The target is a muconolactone isomerase domain-containing protein from Bacteroidota.

Target sequence: MKRIHINITTNLTSVPNLDEMVAKEFARGKELADQGIEEILFTKDDFTGAILIFKGVDLEKAKELIATFPLFPYFTNVEYQEVTKHS

Starting binder sequence: SYIKSAERRFKQLAKEAREVMDNSDEDQYEYVIRQMEAFIDDVEELIEEAERGGGDEEDLEDLRSFRSRMYAAKFLLRFSAAAQ

Modelled complex:
Amino acid sequence: MKRIHINITTNLTSVPNLDEMVAKEFARGKELADQGIEEILFTKDDFTGAILIFKGVDLEKAKELIATFPLFPYFTNVEYQEVTKHS
Amino acid sequence: SYIKSAERRFKQLAKEAREVMDNSDEDQYEYVIRQMEAFIDDVEELIEEAERGGGDEEDLEDLRSFRSRMYAAKFLLRFSAAAQ
């Protein structure tokens, strides 16, 4: 089944009101998870970013949805790859 | 140096956060979160002191990075605790 693998790197050193922004970031992710789109969230162990698996959307839609995250202006790199889930 | 000490403390707290999430121990969530808040407070004081004293910009960037990453770790731990 088709998925989009999304590898996000962030630099949060200049984010105003970081506590509030991070809370909004997780809330947006939960909205997408409730819609069945954000299937898996990984946080990087050094807390520099996240890896997401999106389901039920194509690459163009995935990029559109990523741009709706509150911390998107602070994403320093976003790599998208279409992948197939076998298990 | 205070940067290396902050880095070691950050790494230890990140490890404890991962262990607490793996074990789902409710009492440990609050303990680790309080340690994260103390780390953030201590780093904020170091940042303020460096800003007043014209500290090294590279050190300031490191301290601000530890602060923001610890905030992210704290909110992840709170999110995980709420999902229990």

The structures and outcomes here are all computed predictions, with no binding measurement behind them.

Problem: The first candidate is S68A/F75R, both in the binder's third helix. Ser68 rests on target Leu12, and Phe75 lies against target Val22, Ala23 and Phe26. How does it compare with the starting design?

Solution: Predicted affinity is higher, and this becomes the working design. Ala68 still meets Leu12, while Arg75 keeps the phenylalanine's partners and adds a salt bridge to target Asp19. Arginine's long stem can cover a nonpolar surface while its tip reaches a charge, a plausible benefit, although either edit could be responsible.

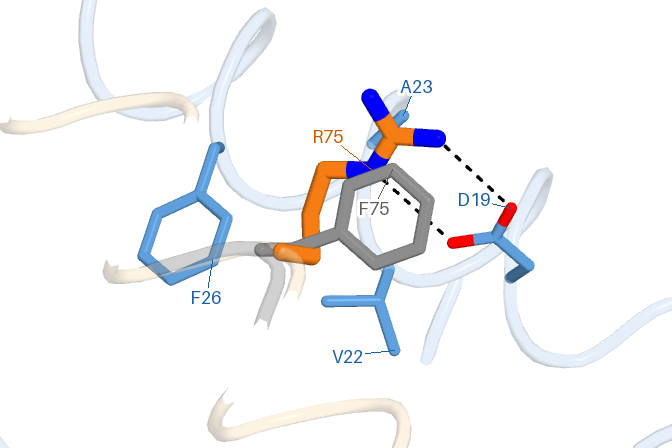
F75R beside target Asp19, Val22, Ala23 and Phe26, with the old side chain gray, the new one orange and target residues blue. Only one of the repeated predictions is pictured each time, with dashes for its possible hydrogen bonds; the text counts only contacts that most of the models share.

Problem: Binder Leu76, in the third helix, touches target Phe26, Thr43 and Phe47. What does L76F do?

Solution: The edit is predicted to be harmful and is dropped. Phe76 retains Phe26 and Thr43 but loses Phe47. A broad, rigid ring probably fits this space less well, even with aromatic neighbors.

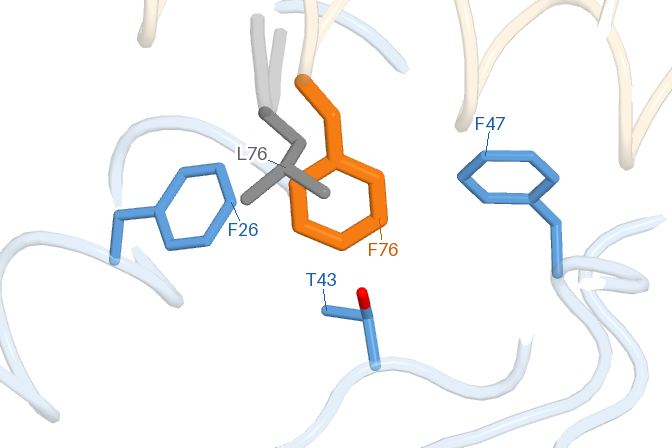
L76F with target Phe26, Thr43 and Phe47.

Problem: In the binder's first helix, Ala14 sits against target Phe47. What happens with the larger, polar side chain of A14N?

Solution: Predicted affinity rises, and Asn14 joins the working design. It still touches Phe47, while binder Arg69 loses contact with target Thr48. These contacts do not explain the gain.

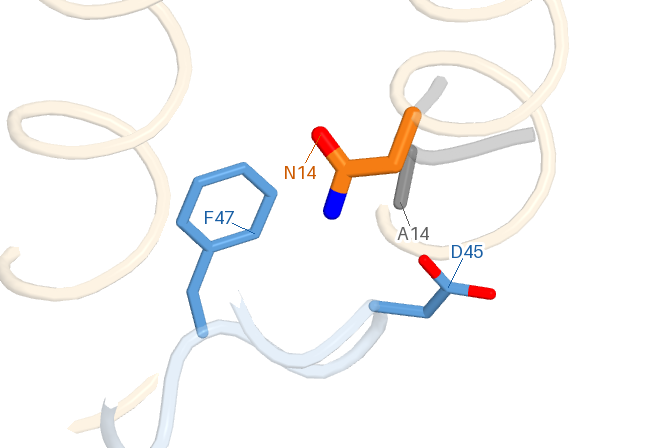
A14N with target Asp45 and Phe47.

Problem: Binder Asn14 touches target Phe47, and binder Leu76 touches target Phe26, Thr43 and Phe47. How does N14Y/L76I fare?

Solution: Predicted affinity is much lower, so neither edit stays. Tyr14 meets Phe47, but Ile76 holds only Thr43. Binder Arg18 also loses its packing and salt bridge with target Asp45, and binder Arg69 its hydrogen bond to the backbone of target Asp46. The pair appears to unsettle the grip on this loop.

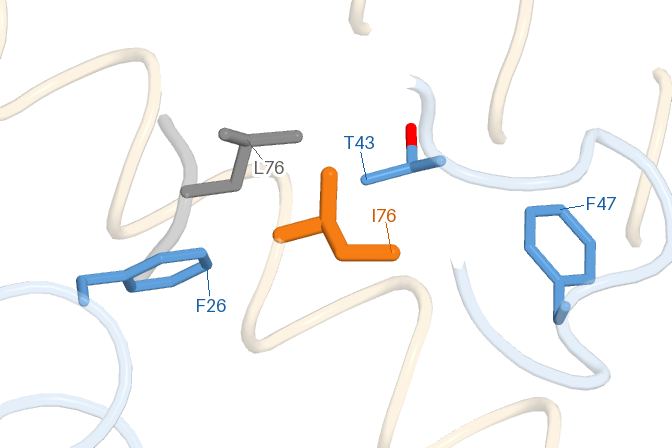
L76I with target Phe26, Thr43 and Phe47.

Problem: Phe10, in the binder's first helix, lies on target Asp46, and binder Leu76 spans target Phe26, Thr43 and Phe47. What if both shrink, in F10N/L76A?

Solution: The pair is predicted to be very harmful and is discarded. The binder has no reliable modelled placement, so new contacts cannot be read. Losing so much nonpolar surface could weaken the interface or the binder's own fold.

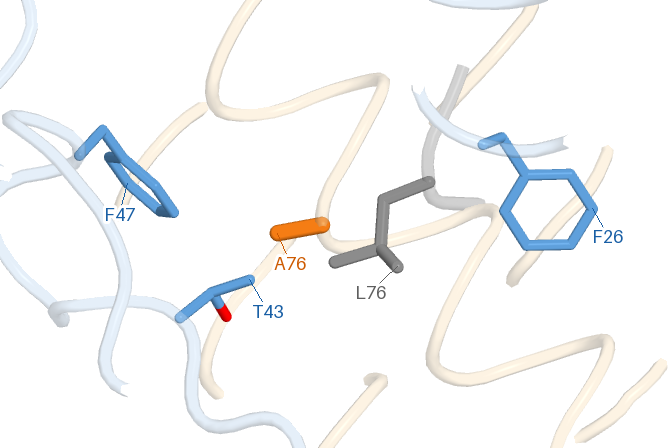
L76A with target Phe26, Thr43 and Phe47.

Problem: Binder Ala73 touches target Phe47, while binder Arg75 pairs with target Asp19 and covers Val22, Ala23 and Phe26. What follows from A73Q/R75F?

Solution: Predicted affinity falls sharply, and the working design stands. Phe75 keeps the nonpolar contacts but cannot form the salt bridge. Gln73 still meets Phe47, whereas binder Asn14 leaves that ring and hydrogen bonds to the backbone of target Asp45. The missing charge pair, crowding by glutamine, or both may be responsible.

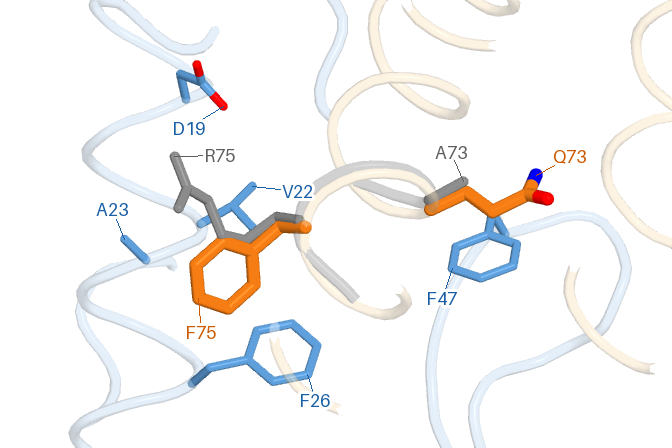
R75F and A73Q with target Asp19, Val22, Ala23, Phe26 and Phe47.

Problem: In the binder's third helix, Ala72 only grazes target Leu12, Val22, Phe26 and Phe47, and Phe79 has no lasting contact with the target. What comes of A72V/F79V?

Solution: Predicted affinity is much higher, and both edits enter the working design. Val72 settles against Val22 and Phe47, Val79 meets Phe26, and binder Arg69 regains target Thr48. One side chain grows and the other shrinks, suggesting that fit to this hydrophobic patch matters more than bulk. Their separate shares are unknown.

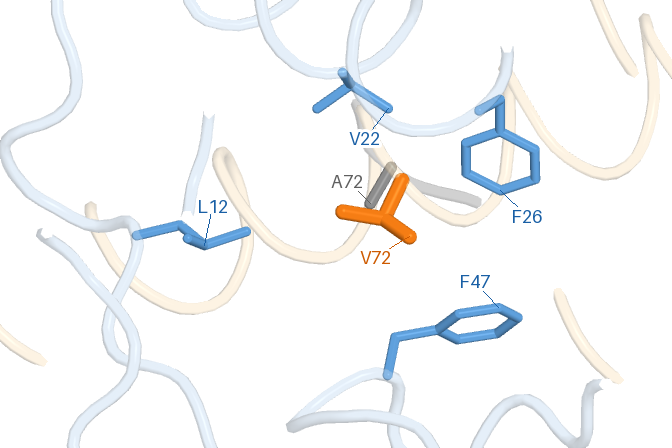
A72V with target Leu12, Val22, Phe26 and Phe47.

Problem: Arg64, in the binder's third helix, rests on target Thr13, and binder Leu76 still contacts target Phe26, Thr43 and Phe47. What is the effect of R64D/L76A?

Solution: The pair is predicted to be harmless but brings no gain, and is not kept. Asp64 still meets Thr13, Ala76 touches only Phe26, and binder Val72 loses target Val22. Ala76 is tolerated here, so the collapse with F10N/L76A may have come from Asn10, or the new valines or Asp64 may now compensate.

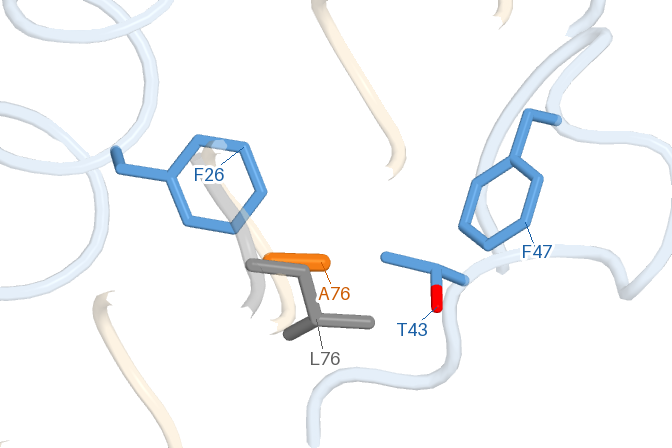
L76A with target Phe26, Thr43 and Phe47.

Problem: Binder Phe10 now just brushes target Asp46 and Phe47, and binder Ala68 sits on target Leu12. What happens when both become leucine, in F10L/A68L?

Solution: Predicted affinity is lower, and the candidate is set aside. The binder docks differently, with Leu68 on target Val22 and Phe26 and Leu10 faintly touching target Asp19. Leucine may be too large for the space beside Leu12, though the edit at 10 could also drive the shift.

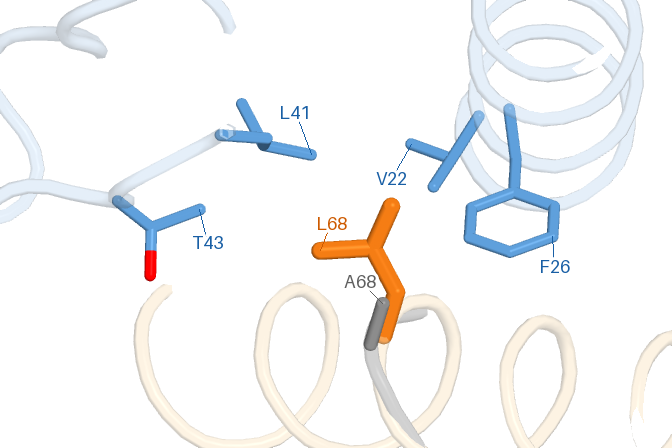
A68L with target Val22, Phe26, Leu41 and Thr43, with the old binder laid onto the new pose.

Problem: Binder Arg69, in the third helix, hydrogen bonds to the backbone of target Asp46 and lies along Phe47 and Thr48. How does R69M perform?

Solution: This edit is predicted to be harmful, so arginine stays. Met69 keeps only Phe47. Binder Phe10 gains that ring, but binder Arg64, Val72 and Leu76 lose target Thr13, Val22 and Phe47, respectively. Methionine cannot donate the hydrogen bond, which probably helps hold the helix in position.

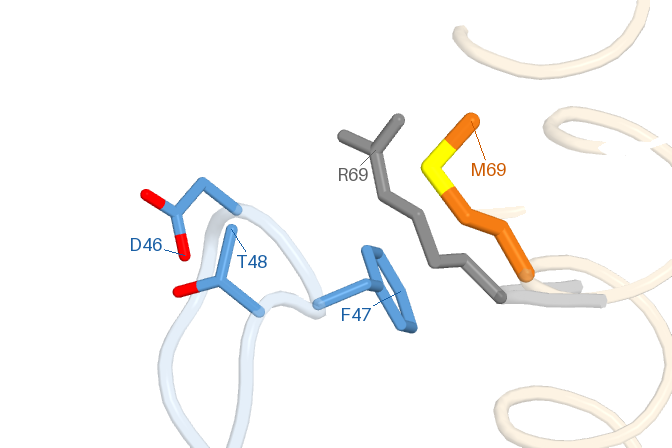
R69M with target Asp46, Phe47 and Thr48.

Problem: Binder Asn14 still lies against target Phe47. What does N14Y do on its own?

Solution: Predicted affinity is far lower, and Asn14 remains. Tyr14 touches Phe47 and hydrogen bonds to target Asp45, and binder Phe10 gains Phe47. However, binder Arg69 loses target Thr48 and binder Val72 loses target Val22. The large ring likely disturbs the neighboring fit, and could account for much of the loss with N14Y/L76I.

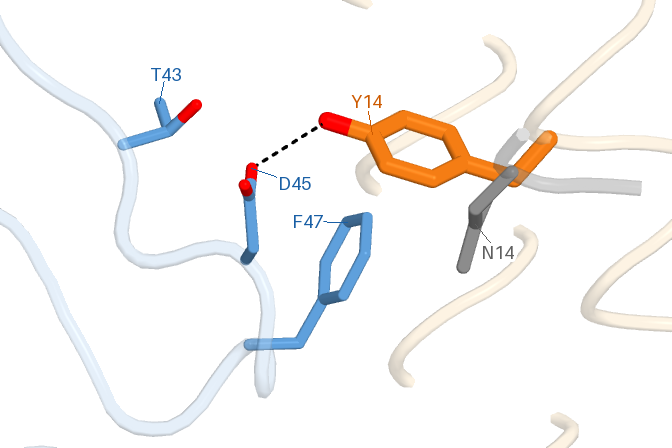
N14Y with target Thr43, Asp45 and Phe47.

Problem: Binder Tyr71, in the third helix, leans on target Leu18 and Asp19. What difference does Y71V make?

Solution: Predicted affinity is essentially unchanged, and the working design keeps tyrosine. Val71 reaches the same target residues, suggesting that neither the ring nor its hydroxyl is essential.

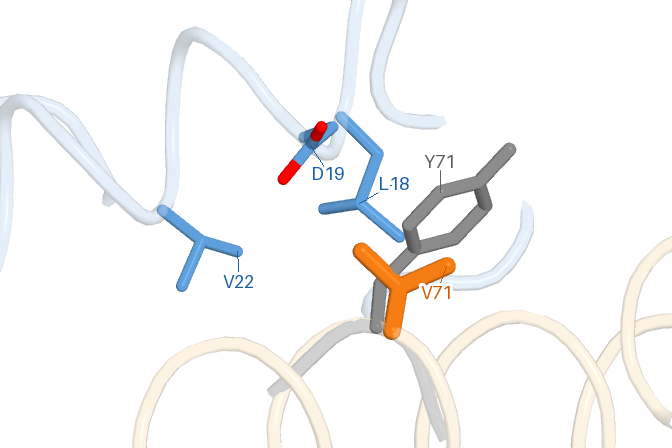
Y71V with target Leu18, Asp19 and Val22.

Problem: Binder Ala68 contacts target Leu12, and binder Ala73 contacts target Phe47. What results from A68R/A73K?

Solution: The combination is predicted to be severely harmful and is left behind. No dependable binding arrangement emerges. Long, charged side chains probably fit poorly where methyl groups met nonpolar partners, though either edit could dominate.

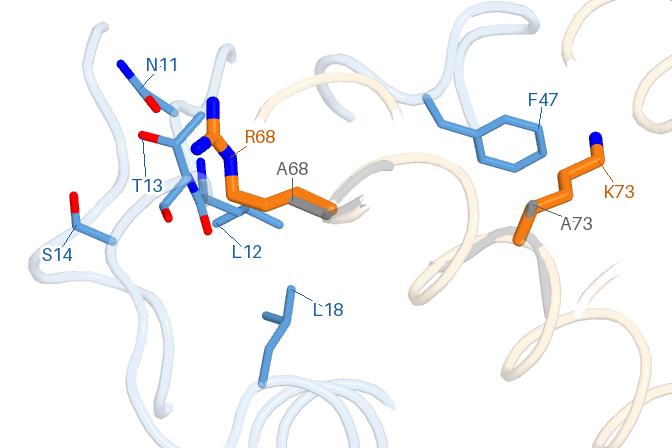
A68R and A73K laid onto the earlier design's pose, with target Asn11, Leu12, Thr13, Ser14, Leu18 and Phe47.

Problem: Binder Phe10 lightly touches target Asp46 and Phe47, and binder Arg75 bridges to target Asp19 across Val22, Ala23 and Phe26. How does F10I/R75Y compare?

Solution: Predicted affinity drops steeply, and both edits are dropped. The binder's placement is too uncertain to assign contacts. Tyrosine lacks the charge to pair with Asp19, and isoleucine may disturb the binder's own packing, but the two effects cannot be separated.

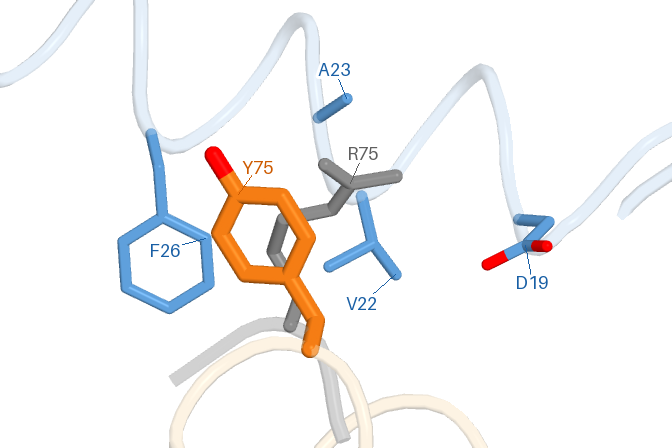
R75Y with target Asp19, Val22, Ala23 and Phe26.

Problem: Arg18, in the binder's first helix, now rests on target Asp45 without a salt bridge, and binder Leu76 touches target Phe26, Thr43 and Phe47. What does R18L/L76V bring?

Solution: The pair is predicted to be helpful and is carried into the working design. Binder Leu18 and Val76 keep their predecessors' partners, while binder Val72 loses target Val22. The contacts offer no clear reason for the gain. Valine may fit more comfortably, or leucine may replace a charge that was doing little.

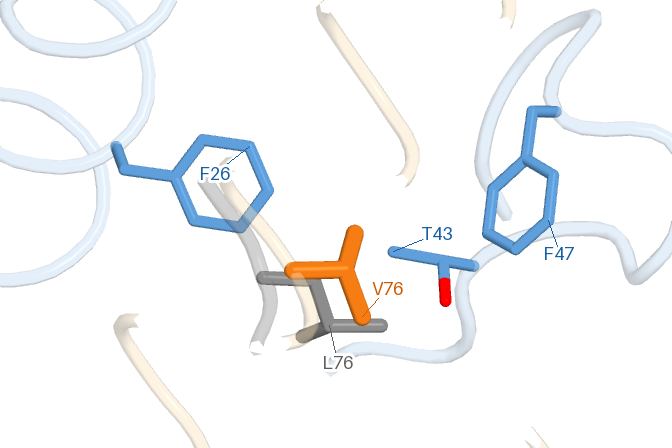
L76V with target Phe26, Thr43 and Phe47.

Problem: Binder Phe10 skims target Asp46, and binder Arg64 lies on target Thr13. What is the result of F10L/R64K?

Solution: Predicted affinity is lower, so the working design is unchanged. Lys64 keeps Thr13, and Leu10 has no persistent target contact. Every candidate replacing Phe10 has fared worse, hinting at a structural role, but each also carried a second edit.

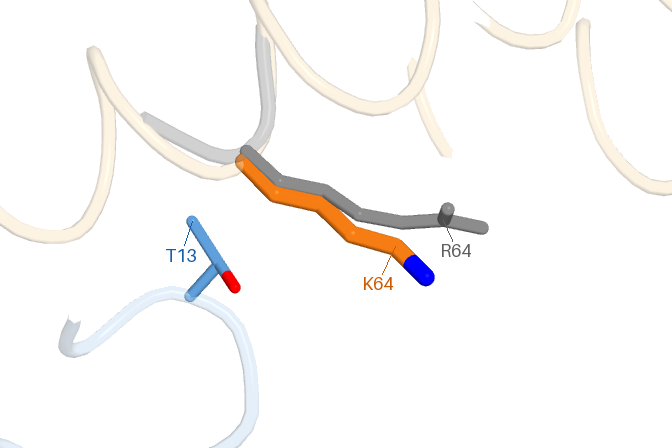
R64K with target Thr13.

Problem: Ile3, near the start of the binder's first helix, makes no regular contact with the target. What does I3M do?

Solution: The edit is predicted to be neutral and is not adopted. Met3 also stays clear of the target, which likely explains why the swap matters so little.

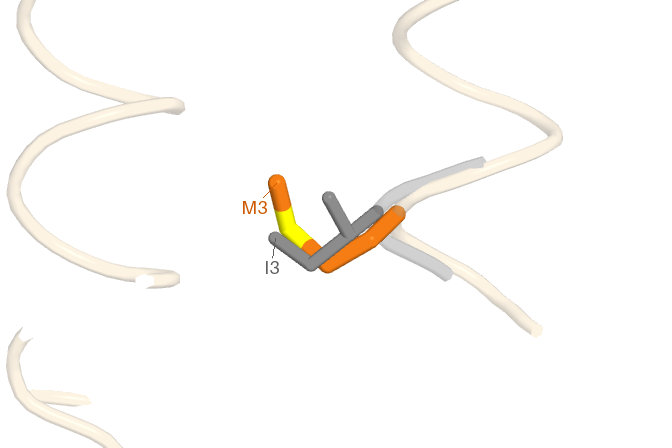
I3M, with no target residue close enough to be drawn.

The best design overall carries A14N/R18L/S68A/A72V/F75R/L76V/F79V. Its interface is modelled with confidence, and its predicted affinity is much higher than that of the starting design.

Final binder sequence: SYIKSAERRFKQLNKEALEVMDNSDEDQYEYVIRQMEAFIDDVEELIEEAERGGGDEEDLEDLRSFRARMYVAKRVLRVSAAAQ

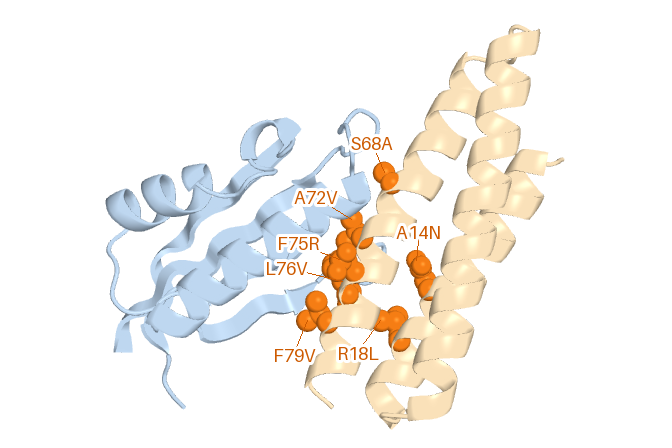
The whole final complex, with the target pale blue, the binder pale orange and side chains that differ from the start as orange spheres.

For this target, the predictions favor a helix that lays compact nonpolar side chains across target Phe26, Thr43 and Phe47. Valines at binder 72, 76 and 79 serve this purpose, with alanine at 73 against Phe47 and at 68 against target Leu12. Polar contacts flank this patch: binder Arg69 hydrogen bonds to the backbone of target Asp46, and binder Arg75 pairs with target Asp19, as does binder Lys74. From the first helix, the modest Asn14 meets Phe47 and binder Leu18 rests on target Asp45. Binder positions 64 and 71, facing target Thr13 and target Leu18 and Asp19 respectively, appear more tolerant.

The predictions disfavor tyrosine at binder 14, phenylalanine at 76 and methionine at 69. With less certainty, because these edits came in pairs, they also argue against enlarging binder Ala68 or Ala73, putting an aromatic ring at 75, or replacing Phe10.